Student: How does a nanobody grip a surface where greasy side chains lie among charges and exposed backbone? The target is a calcineurin-like phosphoesterase domain-containing protein from a Chloroflexota bacterium.

Target sequence: MHKTLVVGDIHGCYAEFQDLLDRAALGAGDRIVAVGDIVDRGPESPRVLEFFRERPNAATIMGNHERKHVRAFRGAIPPAPSQVIARAQIGDIDYPGAVEWMAGLPRALDLPDALIVHGFWEPGVALEDQRDVVLIGTMTGETYIEDNYPRPWWANYDGDKPLIVGHHNYTKTDAPLIYADRVYGIDTGCVYGGALTGLILPDFRIVSVPSRGDHWAALKAQSIRSGLIDPE

Starting nanobody: QVQLVESGGGLVQPGGRLRLSCAASGFFFEVFNMQWYRQSPGTERELVAAISGIRGKTDYGDSVKGRFTISRDNAKTTVYLEMNSLKPEDTATYYCSARRFRLKYWGRGTQVTVSS

This is the structural model for those sequences.
């Protein structure tokens, strides 16, 4: 019986991701799943991207940051500073292929032990009828959930298996959100200096490593100094 | 390590049936698109059937539509090809394939021979 490590928002924190893999001590036949947001803000988005693109036992769902790359590249929105920086890290030769790969990512993964979604869930709606903006966790999807359902949104989750999400650090600590064995929020703010959290299935065992620093603050400052992005 | 192991081939009379299986391991089966290809000596490998990972959407080669059915069992990490109304022209080595973007893997193949 294989294990599955579900990993919170990596955001280009390749070193911490390697630390987490070491801590998890996965064997051959074990699987790795990211909750999306594997790129942007951190120092090594290309290395994280390569890991998920090239390993047959690793997968990710689409987070709002992967969606933003797709939309910006297609001209639907201007790129945000974090996308400008990540594009520069990836390079112009490789970027179109990276975007095509991101565009093909699933919006959810329905595994035997858990449902994996980046953003939110609309109660009373089957998975196949969920809105992409809700599952991915766009601003539009977040607003829709908050306007139409009681807060906190995870208390309304009505699925038949546990839900694992990323997107927000709901506890505002290095610890994941755990709601009644029903919803696991495993974004613990690694790129901002918190922790990188994983959840090992089928036992739902928490594993985490400390972040090595506030990567976004450092990368943004460096990118302003180099002229790649404008000051806020 | 990725492995795809086909089984269920053999000799069958025209009009007969066979069920091919492909047992998969070493990759995240649920997110891979799975295919069956076939190849006769002196020909190029031809797509027979495909089934997507996420939505289970199927597609078939023109010569097998209505006679062959692809399916998958994610719990058993196995893809199937149900082959009905077999013809001599279906004689080939049948290969299981797994694909996700740039990743593509092949099985060793299983022989299907349709002959009187």
């Amino acid at each position: 019986m294989h294990k599955t490590l579900v990993v919170g928002d990596i955001h280009g924190c390749y070193a911490e991701f390697q630390d987490l893999l070491d801590r998890a001590a996965l064997g051959a036949g074990d699987r790795i799943v990211a909750v999306g947001d594997i790129v942007d803000r951190g120092p090594e988005s290309p290395r994280v991207l390569e890991f998920f693109r090239e390993r047959p036992n690793a997968a990710t769902i689409m987070g709002n940051h992967e969606r933003k790359h797709v939309r910006a590249f297609r001209g639907a929105i201007p790129p945000a500073p974090s996308q400008v920086i990540a594009r520069a890290q990836i390079g112009d030769i490789d970027y179109p292929g990276a975007v095509e790969w991101m565009a093909g990512l699933p919006r959810a993964l329905d595994l035997p032990d858990a449902l994996i979604v980046h953003g939110f869930w609309e109660p009373g709606v089957a998975l196949e009828d969920q809105r992409d903006v809700v599952l991915i966790g766009t601003m539009t999807g977040e607003t829709y959930i908050e306007d139409n359902y009681p807060r906190p949104w995870w208390a309304n989750y009505d699925g038949d298996k546990p839900l694992i999400v990323g997107h927000h650090n709901y506890t505002k600590t290095d610890a994941p959100l755990i709601y009644a064995d029903r919803v696991y929020g495993i974004d613990t703010g690694c790129v901002y200096g918190g922790a990188l959290t994983g959840l090992i299935l089928p036992d739902f065992r928490i594993v985490s490593v400390p972040s090595r620093g506030d990567h976004w603050a450092a990368l943004k400052a460096q990118s302003i100094r180099s002229g790649l992005i404008d000051p806020e | 390590q990725v492995q795809l192991v086909e089984s269920g081939g053999g000799l069958v009379q025209p009009g007969g049936r066979l069920r091919l299986s492909c047992a998969a391991s070493g990759f995240f089966f649920e997110v891979f698109n799975m295919q069956w290809y076939r190849q006769s000596p002196g020909t190029e490998r031809e797509l027979v059937a495909a089934i997507s990972g996420i939505r289970g959407k199927t597609d078939y080669g023109d010569s097998v539509k209505g006679r062959f059915t692809i399916s998958r069992d994610n719990a058993k990490t196995t893809v199937y090809l149900e082959m009905n109304s077999l013809k001599p022209e279906d004689t080939a080595t049948y290969y299981c394939s797994a694909r996700r973007f740039r990743l593509k893997y092949w099985g060793r193949g299983t022989q299907v021979t349709v002959s009187s």

Tutor: It has to cover nonpolar surface without stranding polar groups away from water. All the structures and binding effects we discuss are computed predictions, not measurements. Numbering runs sequentially along each chain, without an antibody scheme.

Student: The first candidate changes binder Arg55 to Gly in CDR2 and Arg100 to Tyr in CDR3. Arg55 has no lasting contact, while Arg100 hydrogen-bonds to the backbone of target Ala58. Is binding preserved, improved or reduced?

Tutor: Improved, by prediction, so this becomes the working design. Gly55 makes no stable contact, Tyr100 only grazes target Ala58, Ala59 and Thr60, and binder Phe101 gains target Leu105. Neither mutation can be credited alone.

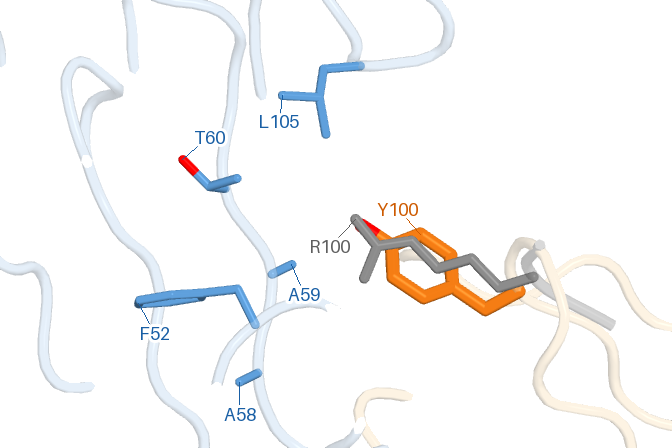
Arg100 to Tyr near target Ala58, Ala59 and Thr60, with the old side chain gray, the new orange and the target blue. Throughout, dashed lines are the polar contacts of just the one model drawn; the discussion ignores those that don't recur across predictions.

Student: Binder Leu103, in CDR3, rests against target Glu54 and Pro56. How does Leu103 to Phe affect the bound state?

Tutor: The modelled bound state is stabilised, and the mutation is kept. Phe103 retains both contacts and adds target Arg55, while other contacts shift. A broad, flat ring probably covers this helix-to-loop junction better than branched leucine.

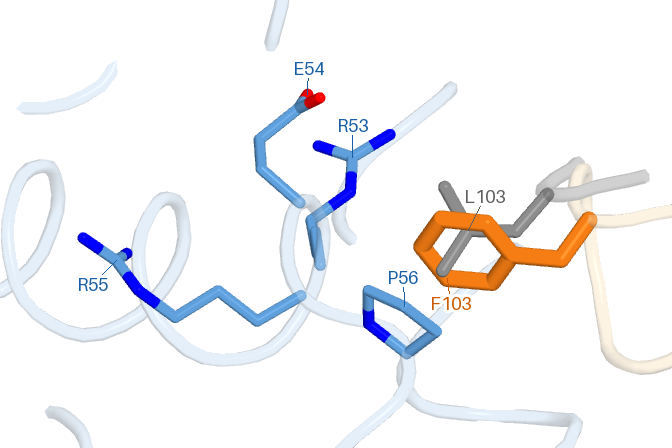
Leu103 to Phe beside target Glu54, Arg55 and Pro56.

Student: In CDR1, Glu30 forms a salt bridge with target Arg31 and touches Leu111. Will Glu30 to Asp let the binder engage more strongly?

Tutor: Yes, stronger binding is predicted, and Asp30 joins the working design. Both contacts persist, so they don't explain the gain. Perhaps the shorter side chain gives up less freedom when it pairs.

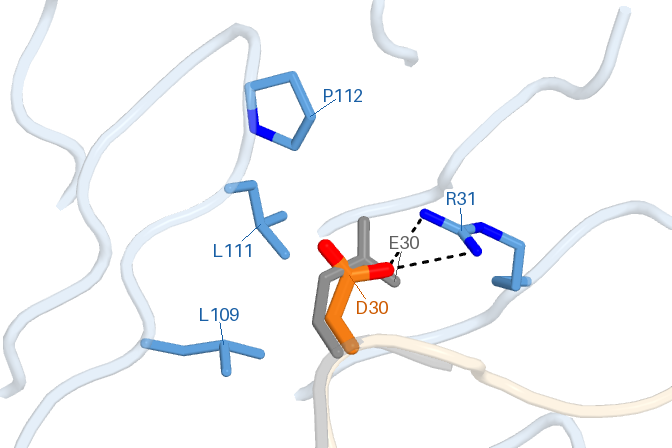
Glu30 to Asp near target Arg31 and Leu111.

Student: Binder Phe28 contacts target Arg31, Ile32, Val33, Asn57, Ala58, Ala59 and Leu111, and forms a backbone-to-backbone hydrogen bond with Pro56. Would Phe28 to Gln bind less well than the working design?

Tutor: Yes, far less well in the prediction, so Phe28 stays. No reliable pose emerges. A polar amide is probably a poor substitute for a ring on this largely nonpolar patch.

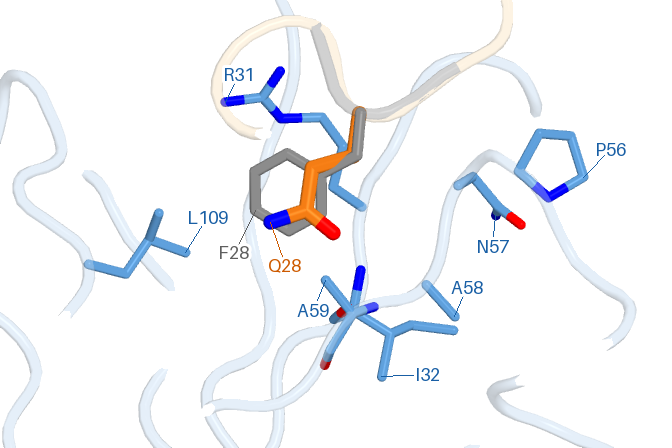
Phe28 to Gln, overlaid on the earlier pose, near target Arg31, Ile32 and Ala59.

Student: Lys57, in CDR2, has no consistent target partner. What happens to binding after Lys57 to Arg?

Tutor: Predicted binding is preserved, and the working design keeps lysine. Arginine finds no partner either, which probably explains the indifference.

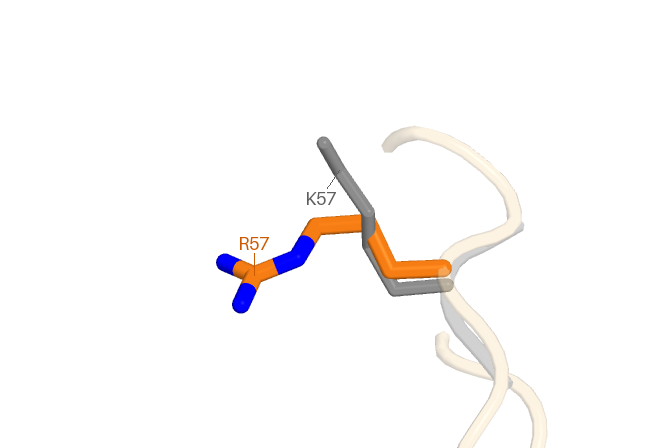
Lys57 to Arg, with no target residue near enough to draw.

Student: Suppose Lys57 to Arg comes with Lys104 to Asn, at a CDR3 position that also lacks stable contact. What is the impact on the bound state?

Tutor: It is essentially unaltered in the model, and neither mutation is adopted. Neither new residue engages the target, suggesting that the charge at binder position 104 matters little.

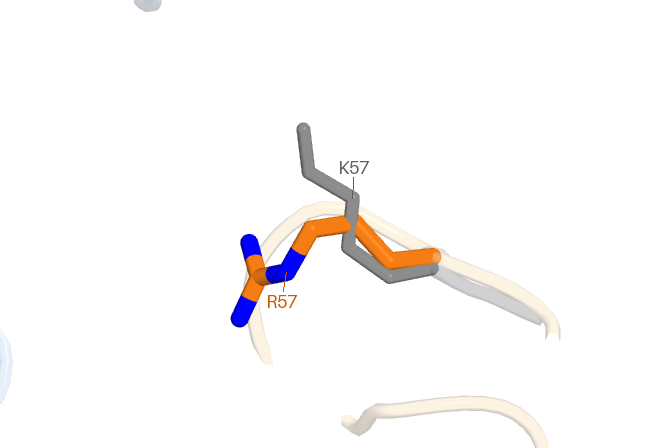
Lys57 to Arg in the paired candidate, with no target residue in drawing range.

Student: Binder Asp30 pairs with target Arg31 and touches Leu111, while binder Phe103 covers target Glu54 through Pro56. Will Asp30 to Val with Phe103 to Tyr strengthen engagement?

Tutor: No, it is predicted to be much weaker, and both are discarded. The binder cannot be placed with confidence. Valine cannot form the salt bridge, and tyrosine's hydroxyl may be awkward to accommodate, but their effects can't be separated.

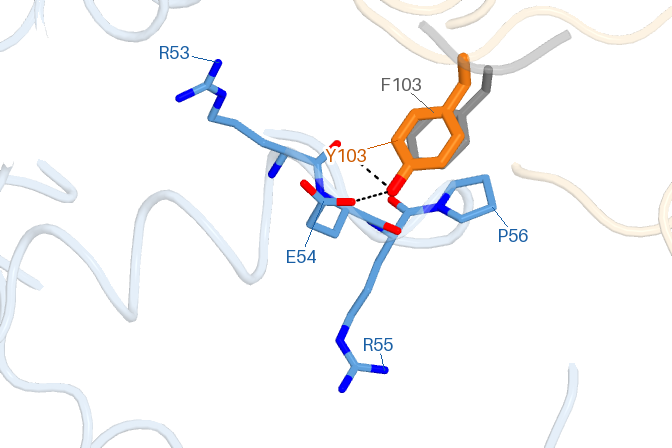
Phe103 to Tyr beside target Glu54, Arg55 and Pro56.

Student: Binder Arg102 forms a salt bridge with target Glu54 but lies near the like-charged Arg53. Would Arg102 to Lys bind less well when combined with Phe103 to Leu, at the neighbour covering target Glu54 through Pro56?

Tutor: Yes, weaker binding is expected, so neither is kept. Lys102 remains near target Arg53 without the salt bridge, and Leu103 misses target Arg55. This pair alone cannot tell us which loss matters.

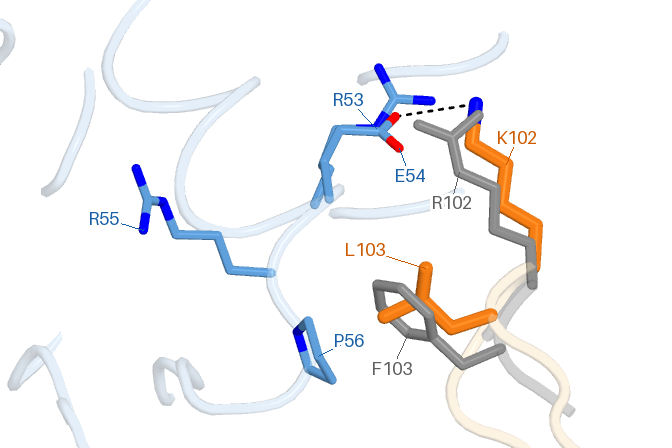
Arg102 to Lys and Phe103 to Leu near target Arg53 through Pro56.

Student: Then take Phe103 to Leu alone, against the same stretch. Is binding preserved, improved or reduced?

Tutor: Computed binding is reduced, and Phe103 stays. Here leucine reaches only target Pro56. Losing the ring's coverage apparently costs something even with binder Arg102 intact.

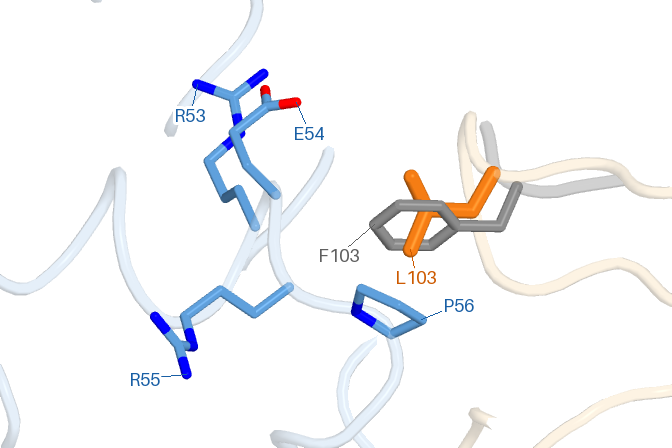
Phe103 to Leu beside target Arg53 through Pro56.

Student: How would you characterise the impact of Phe103 to Gln, again replacing the ring over target Glu54, Arg55 and Pro56?

Tutor: The predicted bound state is greatly destabilised, so the mutation is dropped. Gln103 hydrogen-bonds to the backbone of target Arg53, but the ring's packing is gone. One bond, made in competition with water, probably cannot repay that loss.

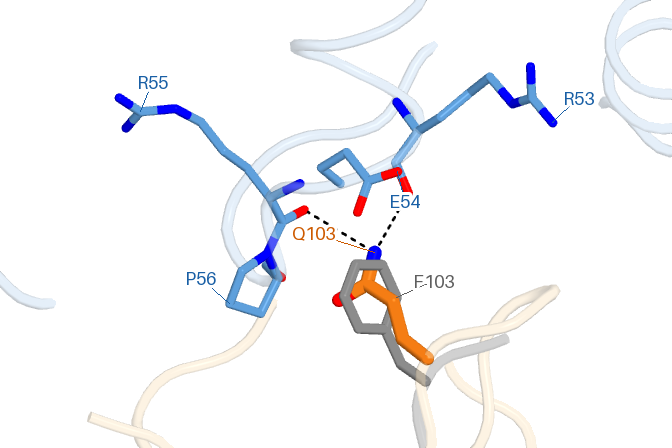
Phe103 to Gln near target Arg53 through Pro56.

Student: Phe27, in CDR1, leans on target Pro56. Will Phe27 to Arg give a stronger hold?

Tutor: No, a far weaker one is predicted, and Phe27 remains. There is no trustworthy pose to inspect. Aromatic rings stack well on proline, and a flexible, charged side chain may fail to supply that packing or to support the binder's loop.

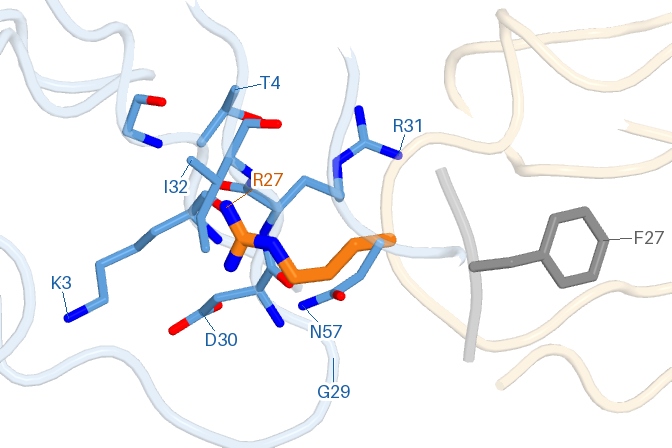
Phe27 to Arg, overlaid on the earlier pose, near target Arg31, Ile32 and Asn57.

Student: Arg99, in CDR3, makes no persistent target contact. Would Arg99 to Lys bind less well?

Tutor: No, it is expected to bind about as well, and the working design is unchanged. Lysine keeps the charge and likewise lacks a partner, so the interface presumably notices little.

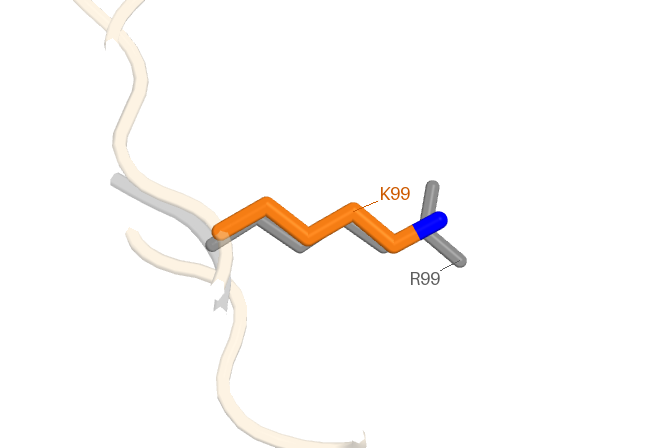
Arg99 to Lys, with no target residue close enough to show.

Student: Binder Gly26 just brushes target Pro56, and binder Phe101 lies against target Trp101, Gly104 and Leu105. How does binding respond to Gly26 to Leu with Phe101 to Val?

Tutor: It is sharply reduced in the prediction, and neither is carried forward. The pose is uncertain. Valine may be too small for the ring's patch, or leucine may disturb a backbone shape that glycine allows, or both.

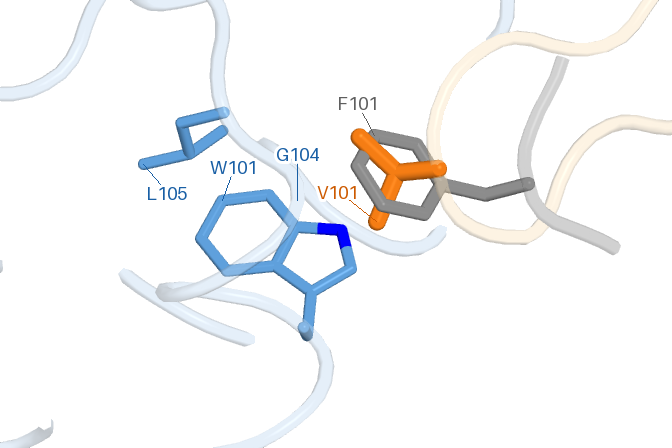
Phe101 to Val beside target Trp101, Gly104 and Leu105.

Student: Binder Arg102 still pairs with target Glu54, close to Arg53. What does Arg102 to Ser do to the bound state?

Tutor: Its computed stability is about the same, so Arg102 is retained. Serine has no settled contact. Losing an attraction and a repulsion together may roughly cancel.

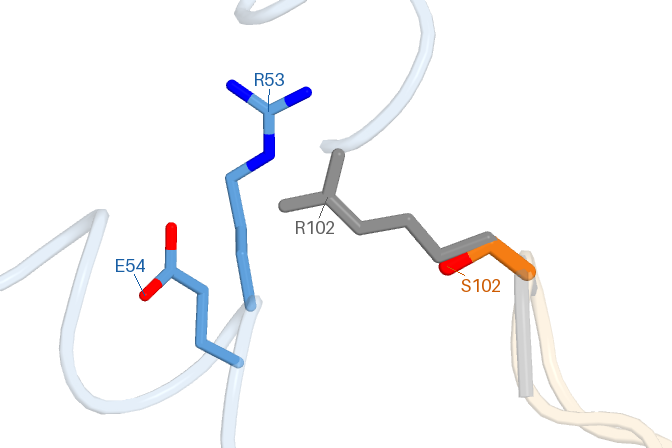
Arg102 to Ser near target Arg53 and Glu54.

Student: Which design comes out best overall?

Tutor: The one carrying Glu30 to Asp, Arg55 to Gly, Arg100 to Tyr and Leu103 to Phe. It is predicted to bind far better than the start, with a confidently modelled interface.

Final sequence: QVQLVESGGGLVQPGGRLRLSCAASGFFFDVFNMQWYRQSPGTERELVAAISGIGGKTDYGDSVKGRFTISRDNAKTTVYLEMNSLKPEDTATYYCSARYFRFKYWGRGTQVTVSS

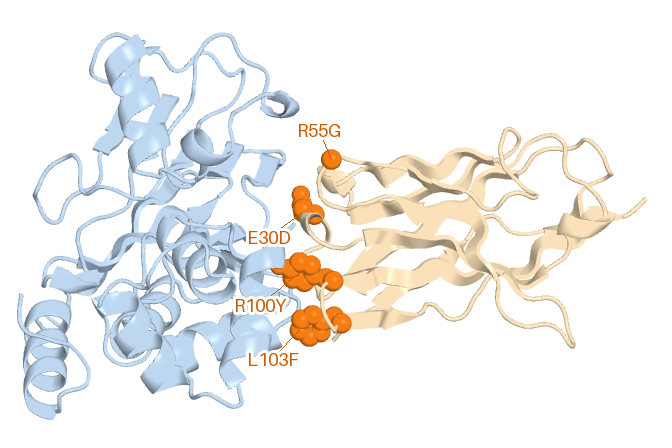
The final complex, with the target pale blue, the binder pale orange and side chains that differ from the start as orange spheres.

Student: So what does this target want from a binder?

Tutor: The predictions favor aromatic packing around the target's Pro56 loop: binder Phe27 on the proline, Phe103 across target Glu54 through Pro56, and Phe28 against the adjoining strands. They also favor a short acid at binder position 30, facing target Arg31. Binder Phe101 covers the patch around target Trp101, though its contribution is never isolated.

Binder positions 57, 99, 102 and 104 tolerate the substitutions tried, without clear benefit. Avoid arginine at 27, glutamine at 28, and leucine or glutamine at 103. Also avoid pairing Val30 with Tyr103, or Leu26 with Val101, although the responsible mutation in each pair is unknown.